Researcher: The target is Immunity protein 50 of polymorphic toxin system, from Saccharothrix, and the binder is a 90-residue minibinder.
Target sequence: MMNAHLNIYFEYLRRASWSMTRVVVENDGDNVSLSVEATSPGEGLVLRLRFSGVTGLRLQQSEGFSLDLQIIDMTSDGWEGLRYKVTDPEHDILAFWCEDVQVDTL
Starting binder, our first template: SLSKNYRIEFDLSGKARAEDVVEMFQLAMKAMEEVDEEAEEEEEELVKEPKLYPERKDDGELVLLIITAKIKKSGGKITATVTYKEIKLN

Here is the predicted structure of the unmutated complex.
Amino acid sequence: MMNAHLNIYFEYLRRASWSMTRVVVENDGDNVSLSVEATSPGEGLVLRLRFSGVTGLRLQQSEGFSLDLQIIDMTSDGWEGLRYKVTDPEHDILAFWCEDVQVDTL
Amino acid sequence: SLSKNYRIEFDLSGKARAEDVVEMFQLAMKAMEEVDEEAEEEEEELVKEPKLYPERKDDGELVLLIITAKIKKSGGKITATVTYKEIKLN
């Protein structure tokens, strides 16, 4: 079973190369969320990924800010609240776990 | 508790150089580790000393690049802002 937002994200990645323009980490007192915005030459929109229920967040310097996050559904491991494992295998800029991911455009 | 509310924002657009953005990420990571949750009712502002270096642009113009990072904690919210400025030298 795949989150419909993940299908949208993968379609956009297939279509173009995206560069991160904004990253926001926010805690509302109970939950940590992460938001990533990206643009691509020739695309007239801003792609935004929003992750909720974020844990284990690591931020590291990379040589670039390409949006090429790998998002793996880990539901089969049975860990509550750790549904998705998010990594950046090419640049290692971001790594974390989250409960949900939403994708939209601005 | 309300003392745990925070927001850390990285603006990755603009003319900043890659190595300066690296330093800004490291500064933000340190700010996240330095947050004292028990003292969240007070306003704190941490300003990193500006980095300055000259750069010659493609059109031959000589500029001084001024890059600053400001980390502000207010009302339990942490905001990190990168400011980029150019000043003509000739």
């Amino acid at each position: 079973m795949m989150n419909a937002h993940l299908n949208i994200y993968f379609e956009y990645l297939r279509r173009a190369s995206w560069s991160m323009t904004r990253v926001v980490v926010e805690n509302d007192g109970d939950n940590v969320s992460l938001s990533v915005e990206a643009t691509s030459p020739g695309e007239g929109l801003v792609l935004r990924l929003r992750f909720s229920g974020v844990t284990g967040l690591r931020l590291q310097q990379s040589e670039g800010f390409s949006l090429d996050l790998q998002i793996i559904d880990m539901t089969s491991d049975g860990w509550e609240g750790l549904r998705y494992k998010v990594t950046d295998p090419e640049h290692d800029i971001l790594a974390f776990w989250c409960e949900d991911v939403q994708v939209d455009t601005l | 508790s309300l003392s745990k509310n925070y927001r850390i924002e990285f603006d990755l657009s603009g003319k900043a150089r890659a190595e300066d953005v690296v330093e800004m990420f490291q500064l933000a990571m340190k700010a996240m580790e330095e947050v004292d949750e028990e003292a969240e009712e007070e306003e704190e502002e941490l300003v990193k000393e500006p980095k300055l270096y000259p750069e010659r642009k493609d059109d031959g113009e000589l500029v001084l690049l001024i890059i600053t990072a400001k980390i502000k904690k207010s009302g339990g919210k942490i905001t990190a802002t990168v400011t980029y400025k150019e000043i003509k030298l000739n």

Modeller: Every structure and every verdict here is computed; nothing has been tested at the bench.

Researcher: First mutant: Y6N/R7L/E9M/L12Y. On the binder's first strand, Tyr6 shares a backbone H-bond with the target's Asn27 and rests against it. Arg7 forms a salt bridge with the target's Glu26, though it sits near the like-charged Arg22, and Glu9 forms one with that Arg22. Leu12, in the loop after the strand, nestles among the target's Met20, Thr21 and Phe65. Would this mutant bind the target less well than the template?

Modeller: Yes, less well, by prediction, so the template stays. The model can't place this mutant reliably, which leaves no new contacts to read. A likely factor is charge: R7L and E9M each remove a salt-bridge partner. The four mutations can't be told apart, though.

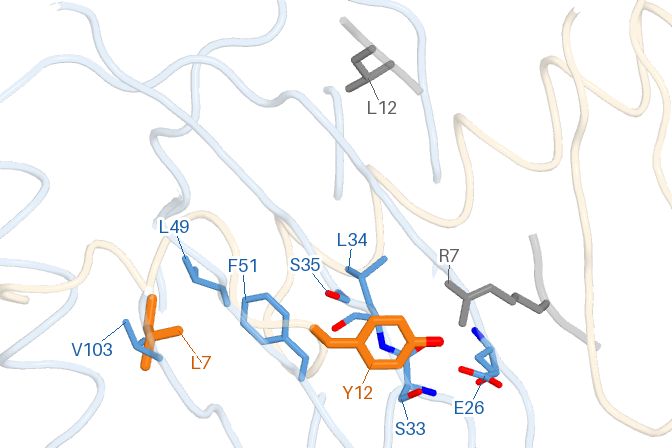
L12Y and R7L laid onto the template's pose, with old side chains in gray, new ones in orange and target residues, including Glu26, Phe51 and Val103, in blue. Throughout, dashed lines are the polar contacts of just the one model drawn; the text goes by what most predictions agree on, which may be fewer bonds.

Researcher: Next, S1V/K4R/L12K/V22Y. Ser1 has no lasting contact with the target, Lys4 only grazes its Asn27, and Val22, on the first helix, only grazes its Gln61. Leu12 is in the greasy spot you just heard about. Does this set disrupt the binder's association with the target?

Modeller: Yes, association is predicted to be disrupted, and the template is unchanged. Again the pose is too uncertain to give contacts. L12K may be costly, since it puts a charge where leucine met Met20 and Phe65, but three other mutations came with it.

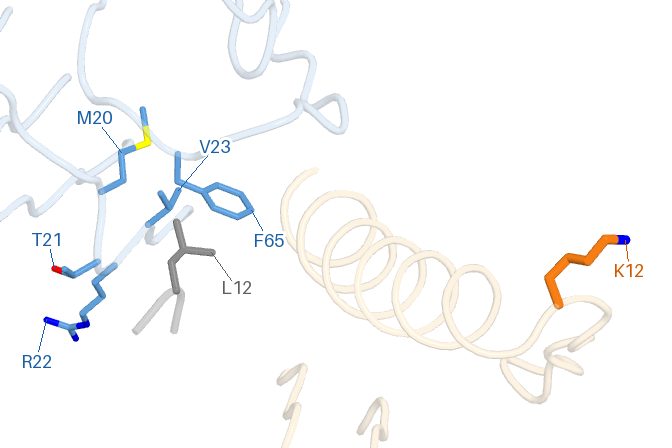
L12K laid onto the template's pose, near the target's Met20, Thr21 and Phe65.

Researcher: Then S1Y/K4H/N5Y/L12N. Ser1 and Lys4 do little, as before. Asn5, in the loop before the strand, rests against the target's Asp28, and its side chain H-bonds to the backbone of Gly29. Leu12 changes once more. Does the set improve binding, or is it a liability?

Modeller: It's a predicted liability, and the template holds. No trustworthy pose comes out. L12N swaps a greasy side chain for a polar one beside Met20 and Phe65, which plausibly hurts; N5Y also gives up the asparagine that reached Gly29. Their shares can't be separated.

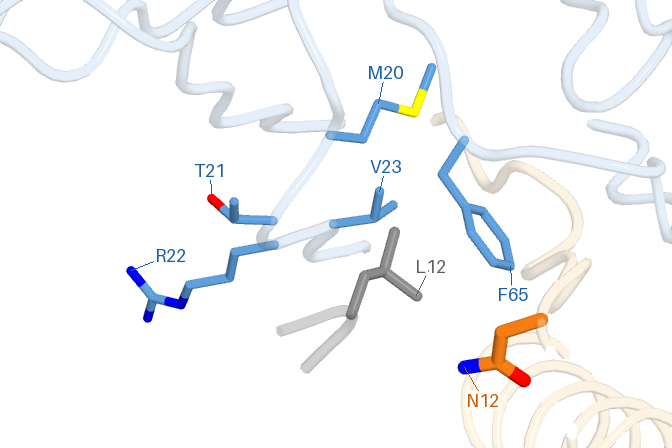
L12N laid onto the template's pose, near the target's Met20, Thr21 and Phe65.

Researcher: Now a single mutation, Y6T. Tyr6 has its backbone H-bond with the target's Asn27, and its side chain lies against the same residue. Is the mutant an improvement over the template for binding the target?

Modeller: No, it's predicted to be on par, so the mutation isn't carried forward. Thr6 keeps the backbone H-bond but loses the side-chain contact. The binder's Leu2 now touches the target's Val25, Glu26 and Asn27, while Asn5 loses its H-bond to Gly29. The likely reading is that these gains and losses roughly cancel.

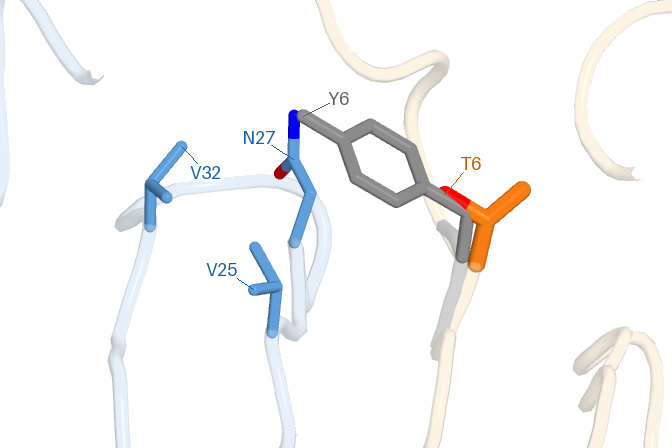
Y6T beside the target's Val25, Asn27 and Val32.

Researcher: Consider N5V/R7L/I8Y. Asn5 has its contacts with Asp28 and Gly29, Arg7 its salt bridge with the target's Glu26, and Ile8, mid-strand, a backbone H-bond with the target's Val25. Would you be able to tell me whether this damages the interface between this binder and the target?

Modeller: Yes, binding likely suffers, according to the model, and the template stays. The pose is unreliable, so the new side chains' contacts are unknown. R7L removes the positive charge facing Glu26, a reasonable suspect, but not one that this mutant isolates.

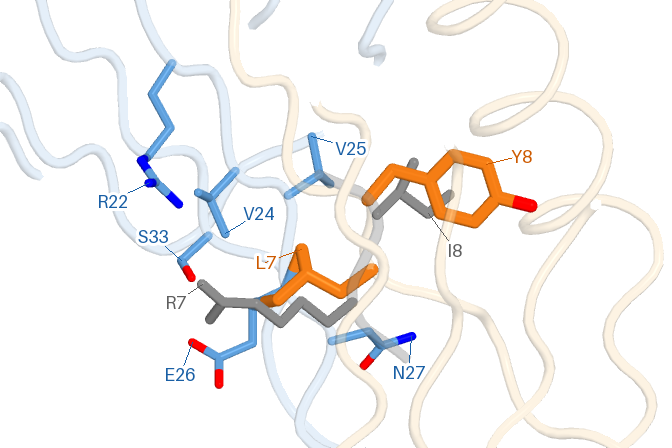
R7L and I8Y near the target's Arg22, Val25 and Glu26.

Researcher: Another single mutation: F10L. Phe10, near the end of the strand, shares a backbone H-bond with the target's Val23 and has its ring against that valine. Would the F10L mutant bind the target less well than the template?

Modeller: No, it's predicted to bind better, and F10L becomes part of the template. Leu10 keeps both the backbone H-bond and the contact with Val23, so the contact list doesn't show the gain. Perhaps a smaller greasy side chain simply suits the space better than a ring.

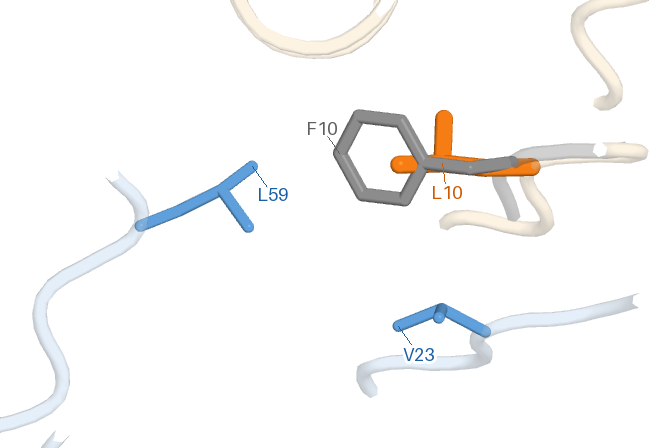
F10L beside the target's Val23 and Leu59.

Researcher: With Leu10 in place, try K48V. Lys48 is on the second strand and has no lasting contact with the target. Does K48V disrupt the binder's association with the target?

Modeller: Yes, the model expects weaker association, so Lys48 stays. Val48 doesn't touch the target either, so the contacts don't explain the loss.

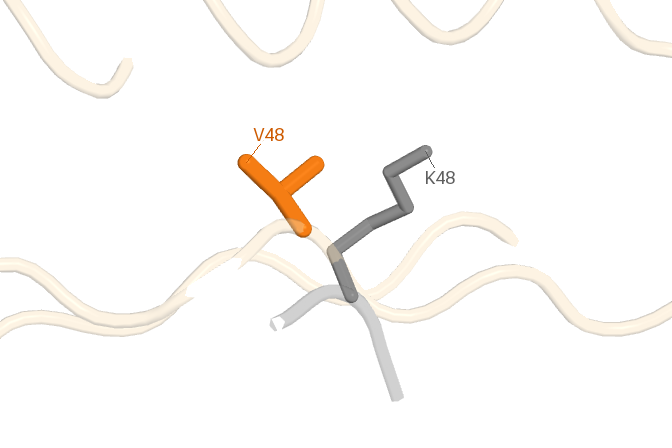
K48V, with no target residue close enough to be drawn.

Researcher: Back to position 10, with L10A. Leu10 has the backbone H-bond and side-chain contact with the target's Val23. Does L10A improve binding, or is it a liability?

Modeller: It's a large predicted liability, and leucine stays. The model loses its confident placement of the binder. Since this is the only mutation, the fall belongs to it: alanine is probably too small to replace leucine's greasy contact with Val23.

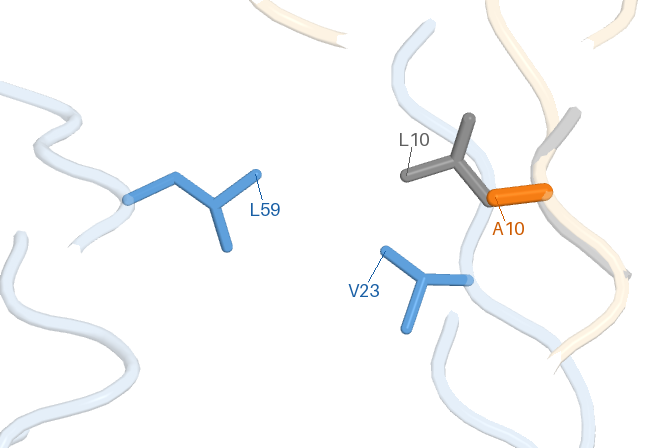
L10A beside the target's Val23 and Leu59.

Researcher: What about L10Q/A18K/V22F? Leu10 is as before. On the first helix, Ala18 touches the target's Ser62, and Val22 lies against Gln60 and Gln61. Is this mutant an improvement over the template for binding the target?

Modeller: No, it's a long step backward in the predictions, and the template is kept. No dependable pose remains. L10Q puts a polar side chain against Val23, which is likely unfavorable, but the helix mutations may share the blame.

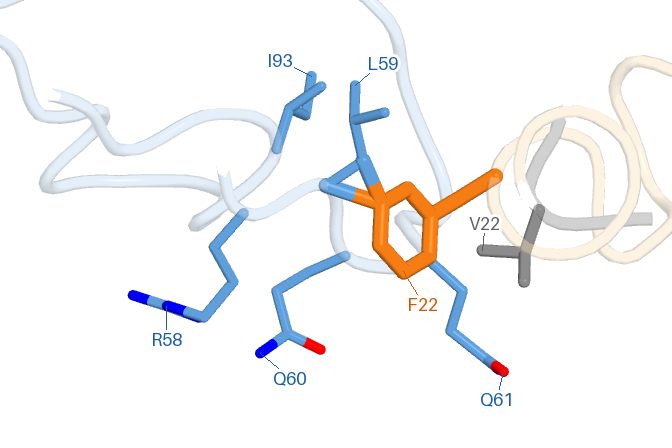
V22F near the target's Leu59, Gln60 and Gln61.

Researcher: Then K4F/N5D/Y6M/A18M. Lys4 grazes the target's Asn27, Asn5 meets Asp28 and Gly29, Tyr6 pairs with Asn27, and Ala18 touches Ser62. Would you be able to tell me whether the set damages the interface between this binder and the target?

Modeller: Yes, binding likely suffers badly, by the model's estimate, and the template stands. There is no settled pose to inspect. One plausible problem is N5D, which brings a negative charge up to the target's own Asp28. The other three mutations remain possible causes.

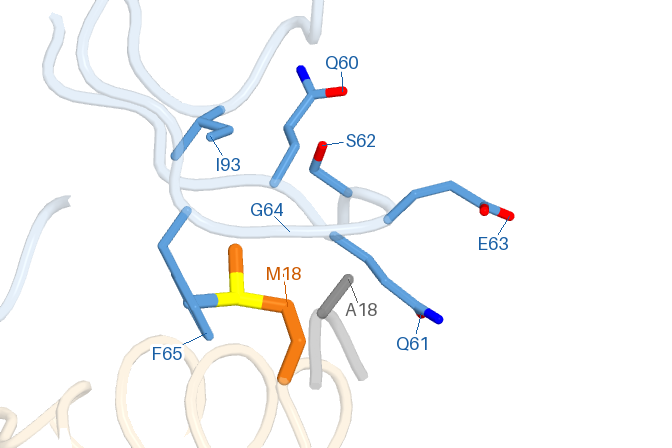
A18M near the target's Gln61, Ser62 and Phe65.

Researcher: Position 10 alone again: L10Y. Leu10 still has its backbone H-bond and greasy contact with the target's Val23. Would L10Y bind the target less well than the template?

Modeller: Yes, far less well, by prediction, so Leu10 remains. The binder's placement becomes uncertain. Tyrosine is bulkier than leucine and carries a polar hydroxyl, and either could be a poor match for this greasy site.

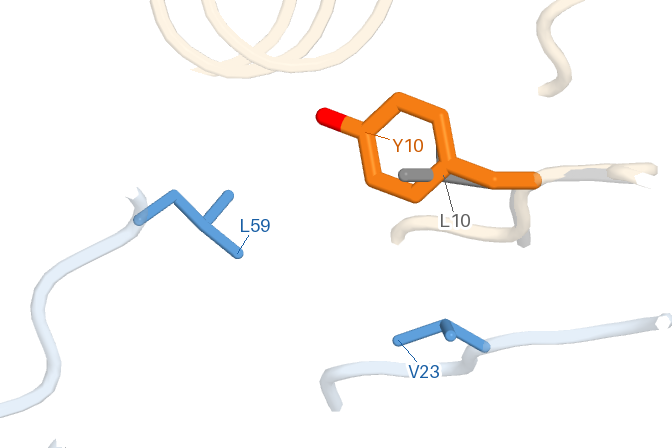
L10Y beside the target's Val23 and Leu59.

Researcher: Now A18P. Ala18 sits at the start of the first helix and touches the target's Ser62. Does A18P disrupt the binder's association with the target?

Modeller: No, association is predicted to be promoted, and A18P joins the template. Pro18 touches Ser62, Glu63, Gly64 and Phe65, and shares a backbone H-bond with Ser62. Nearby, the binder's Glu19 also gains a backbone H-bond with Ser62, and Val21 reaches the target's Ile93. Asn5 loses its H-bond to Gly29. Proline's stiffness may help hold this stretch against the target's loop.

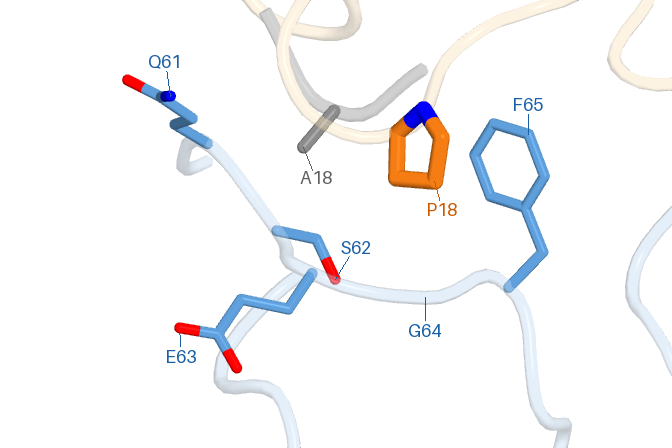
A18P against the target's Ser62, Glu63, Gly64 and Phe65.

Researcher: With Pro18 in the template, take K4R/Y6I/I8V/L10M. Lys4 now has a backbone H-bond to the target's Asn27 and touches Gly29. Tyr6, Ile8 and Leu10 share backbone H-bonds with Asn27, Val25 and Val23 respectively, and Tyr6 also rests against Asn27. Does the set improve binding, or is it a liability?

Modeller: It's a severe liability, as predicted, and none of it is kept. The model has no firm pose to offer. These mutations are mild in character, and the contacts don't show which one, if any, is responsible.

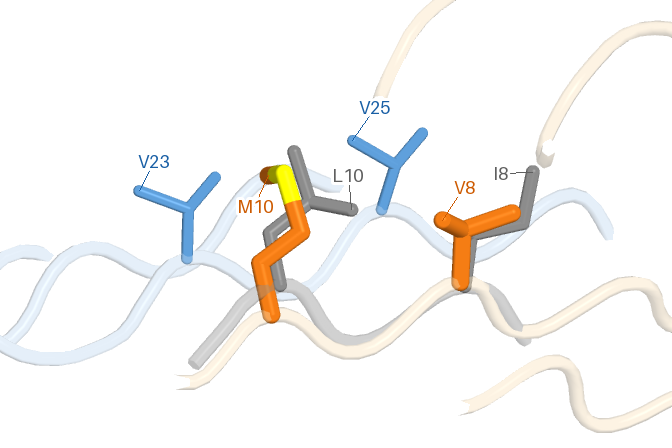
L10M and I8V beside the target's Val23 and Val25.

Researcher: Y6W by itself, then. Tyr6 has its backbone H-bond and side-chain contact with the target's Asn27. Is it an improvement over the template for binding the target?

Modeller: No, the prediction puts it on par, and Tyr6 stays for now. Trp6 keeps the H-bond and spreads over Val25, Glu26 and Asn27, while Lys4 gains a backbone H-bond with Gly29. The larger aromatic surface probably explains the wider contact, yet that brings no clear gain overall.

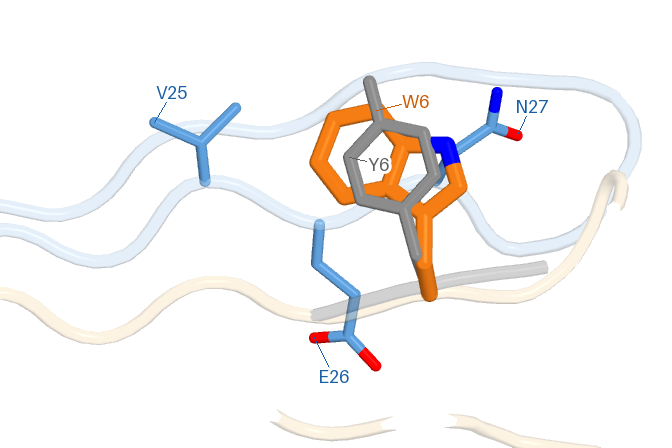
Y6W against the target's Val25, Glu26 and Asn27.

Researcher: The same mutation now comes in company: N5P/Y6W/V22P/A39L. Asn5 only grazes the target's Asn27 and Asp28 in this template, Tyr6 is as before, Val22 lies against Gln60, and Ala39, in a distant loop, touches nothing on the target. Would you be able to tell me whether this damages the interface between this binder and the target?

Modeller: No, it likely benefits binding, the model says, and all four mutations enter the template. Pro5 settles against Asp28, Trp6 meets Val25 and Asn27 with its H-bond intact, and Pro22 touches Leu59, Gln60 and Gln61. The binder's Phe25 also reaches Val25, while Leu39 makes no contact. Broader contact may be the reason. Y6W alone was neutral, so it doesn't account for the gain by itself, and the rest can't be divided.

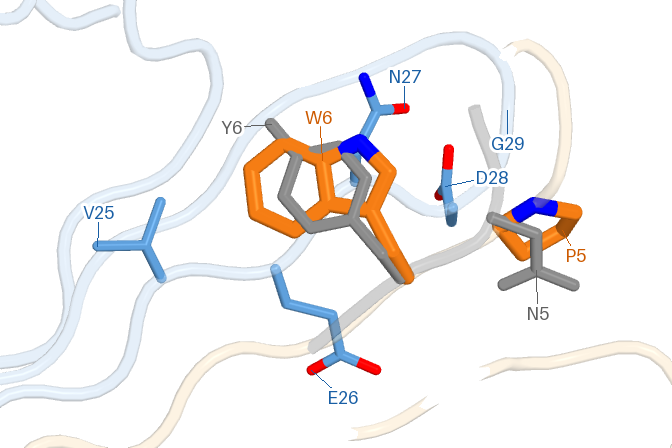
Y6W and N5P near the target's Val25, Asn27 and Asp28.

Researcher: Does the original residue do better at position 10 now? That is L10F. Leu10 currently has its backbone H-bond with the target's Val23 but no steady side-chain contact. Would L10F bind the target less well than the template?

Modeller: Yes, less well, by prediction, and Leu10 stays. Phe10 keeps the H-bond and does touch Val23, but Pro18 loses its backbone H-bond with Ser62, and Phe25 loses Val25. The bulkier ring may gain its own contact at its neighbors' expense.

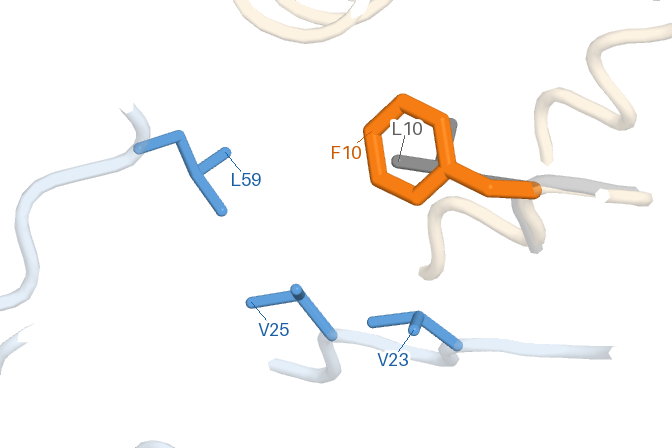
L10F near the target's Val23, Val25 and Leu59.

Researcher: Next, E9K/L10A/L12Y/A16K. Glu9 forms a salt bridge with the target's Arg22 and touches Val24. Leu10 pairs with Val23, Leu12 sits among Met20, Thr21 and Phe65, and Ala16, in the loop before the helix, touches Phe65. Does this disrupt the binder's association with the target?

Modeller: Yes, the model predicts heavy disruption, so the template is untouched. This time there are contacts to read. Lys9 still touches Val24 but has no salt bridge; the binder's Asp11 forms one with Arg22 instead. Ala10 keeps only its backbone H-bond. Tyr12 loses Met20 but touches Val23, and Lys16 still meets Phe65. Pro18 loses its H-bond with Ser62. E9K sets like charge near Arg22, a probable cost, though the contacts alone don't account for so large a drop.

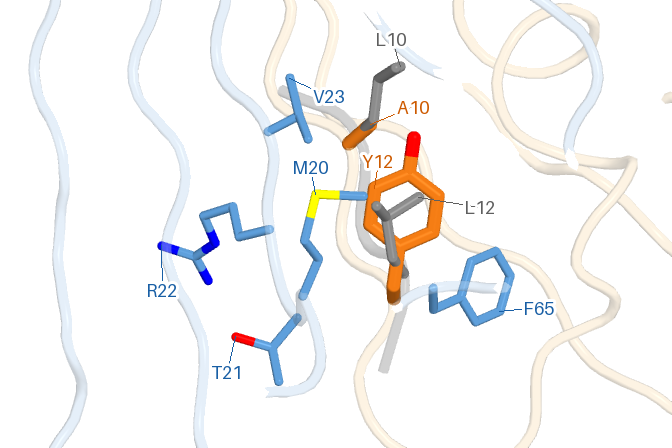
L12Y and L10A near the target's Met20, Val23 and Phe65.

Researcher: And E9D/E45A/L52K? Glu9 has its salt bridge with the target's Arg22 and its contact with Val24. Glu45, on the second strand, and Leu52, in a loop, don't touch the target. Does the set improve binding, or is it a liability?

Modeller: It improves predicted binding, and all three mutations are carried forward. Asp9 keeps the salt bridge and the contact with Val24, Leu10 touches Val23 again, and Ala45 and Lys52 stay clear of the target. Aspartate preserves the needed negative charge, but nothing shows which mutation brings the gain.

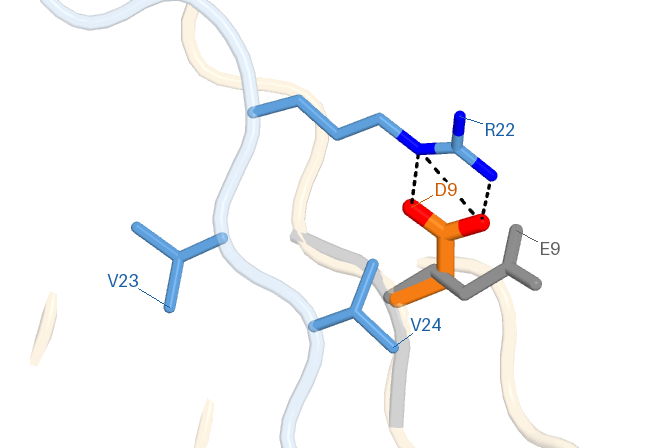
E9D near the target's Arg22, Val23 and Val24.

Researcher: So which design is best overall?

Modeller: This last template, predicted to be far better than the starting design. It carries F10L, A18P, N5P/Y6W/V22P/A39L and E9D/E45A/L52K.
Final binder: SLSKPWRIDLDLSGKARPEDVPEMFQLAMKAMEEVDEELEEEEEALVKEPKKYPERKDDGELVLLIITAKIKKSGGKITATVTYKEIKLN

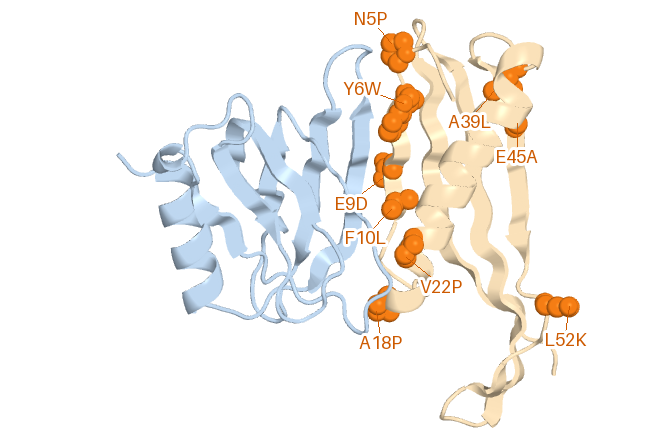
The whole final complex, target in pale blue and binder in pale orange, with side chains that differ from the start shown as orange spheres.

Researcher: What does this target want from a binder?

Modeller: The predictions favor a first strand, residues 6 to 10, that pairs by backbone H-bonds with the target's Val23, Val25 and Asn27. Position 10 gives the clearest lesson: leucine. Phenylalanine is weaker, and alanine and tyrosine alone are far worse. Position 6 is forgiving, since threonine and tryptophan each match tyrosine when tested alone.

Charge matters on the same strand. Keep Arg7 facing Glu26, and an acid at position 9 facing Arg22; the sets that remove these charges all fare worse, though always alongside other mutations. Keep Leu12 greasy among Met20, Thr21 and Phe65: lysine, asparagine and tyrosine appear there only in losing sets.

At the helix start, proline at 18 is favored on its own evidence, against the loop from Ser62 to Phe65. Prolines at 5 and 22 look favorable too, but they arrived together. Avoid an acid near Asp28, and don't assume that residues away from the target are free to change: K48V is predicted to cost binding without touching it.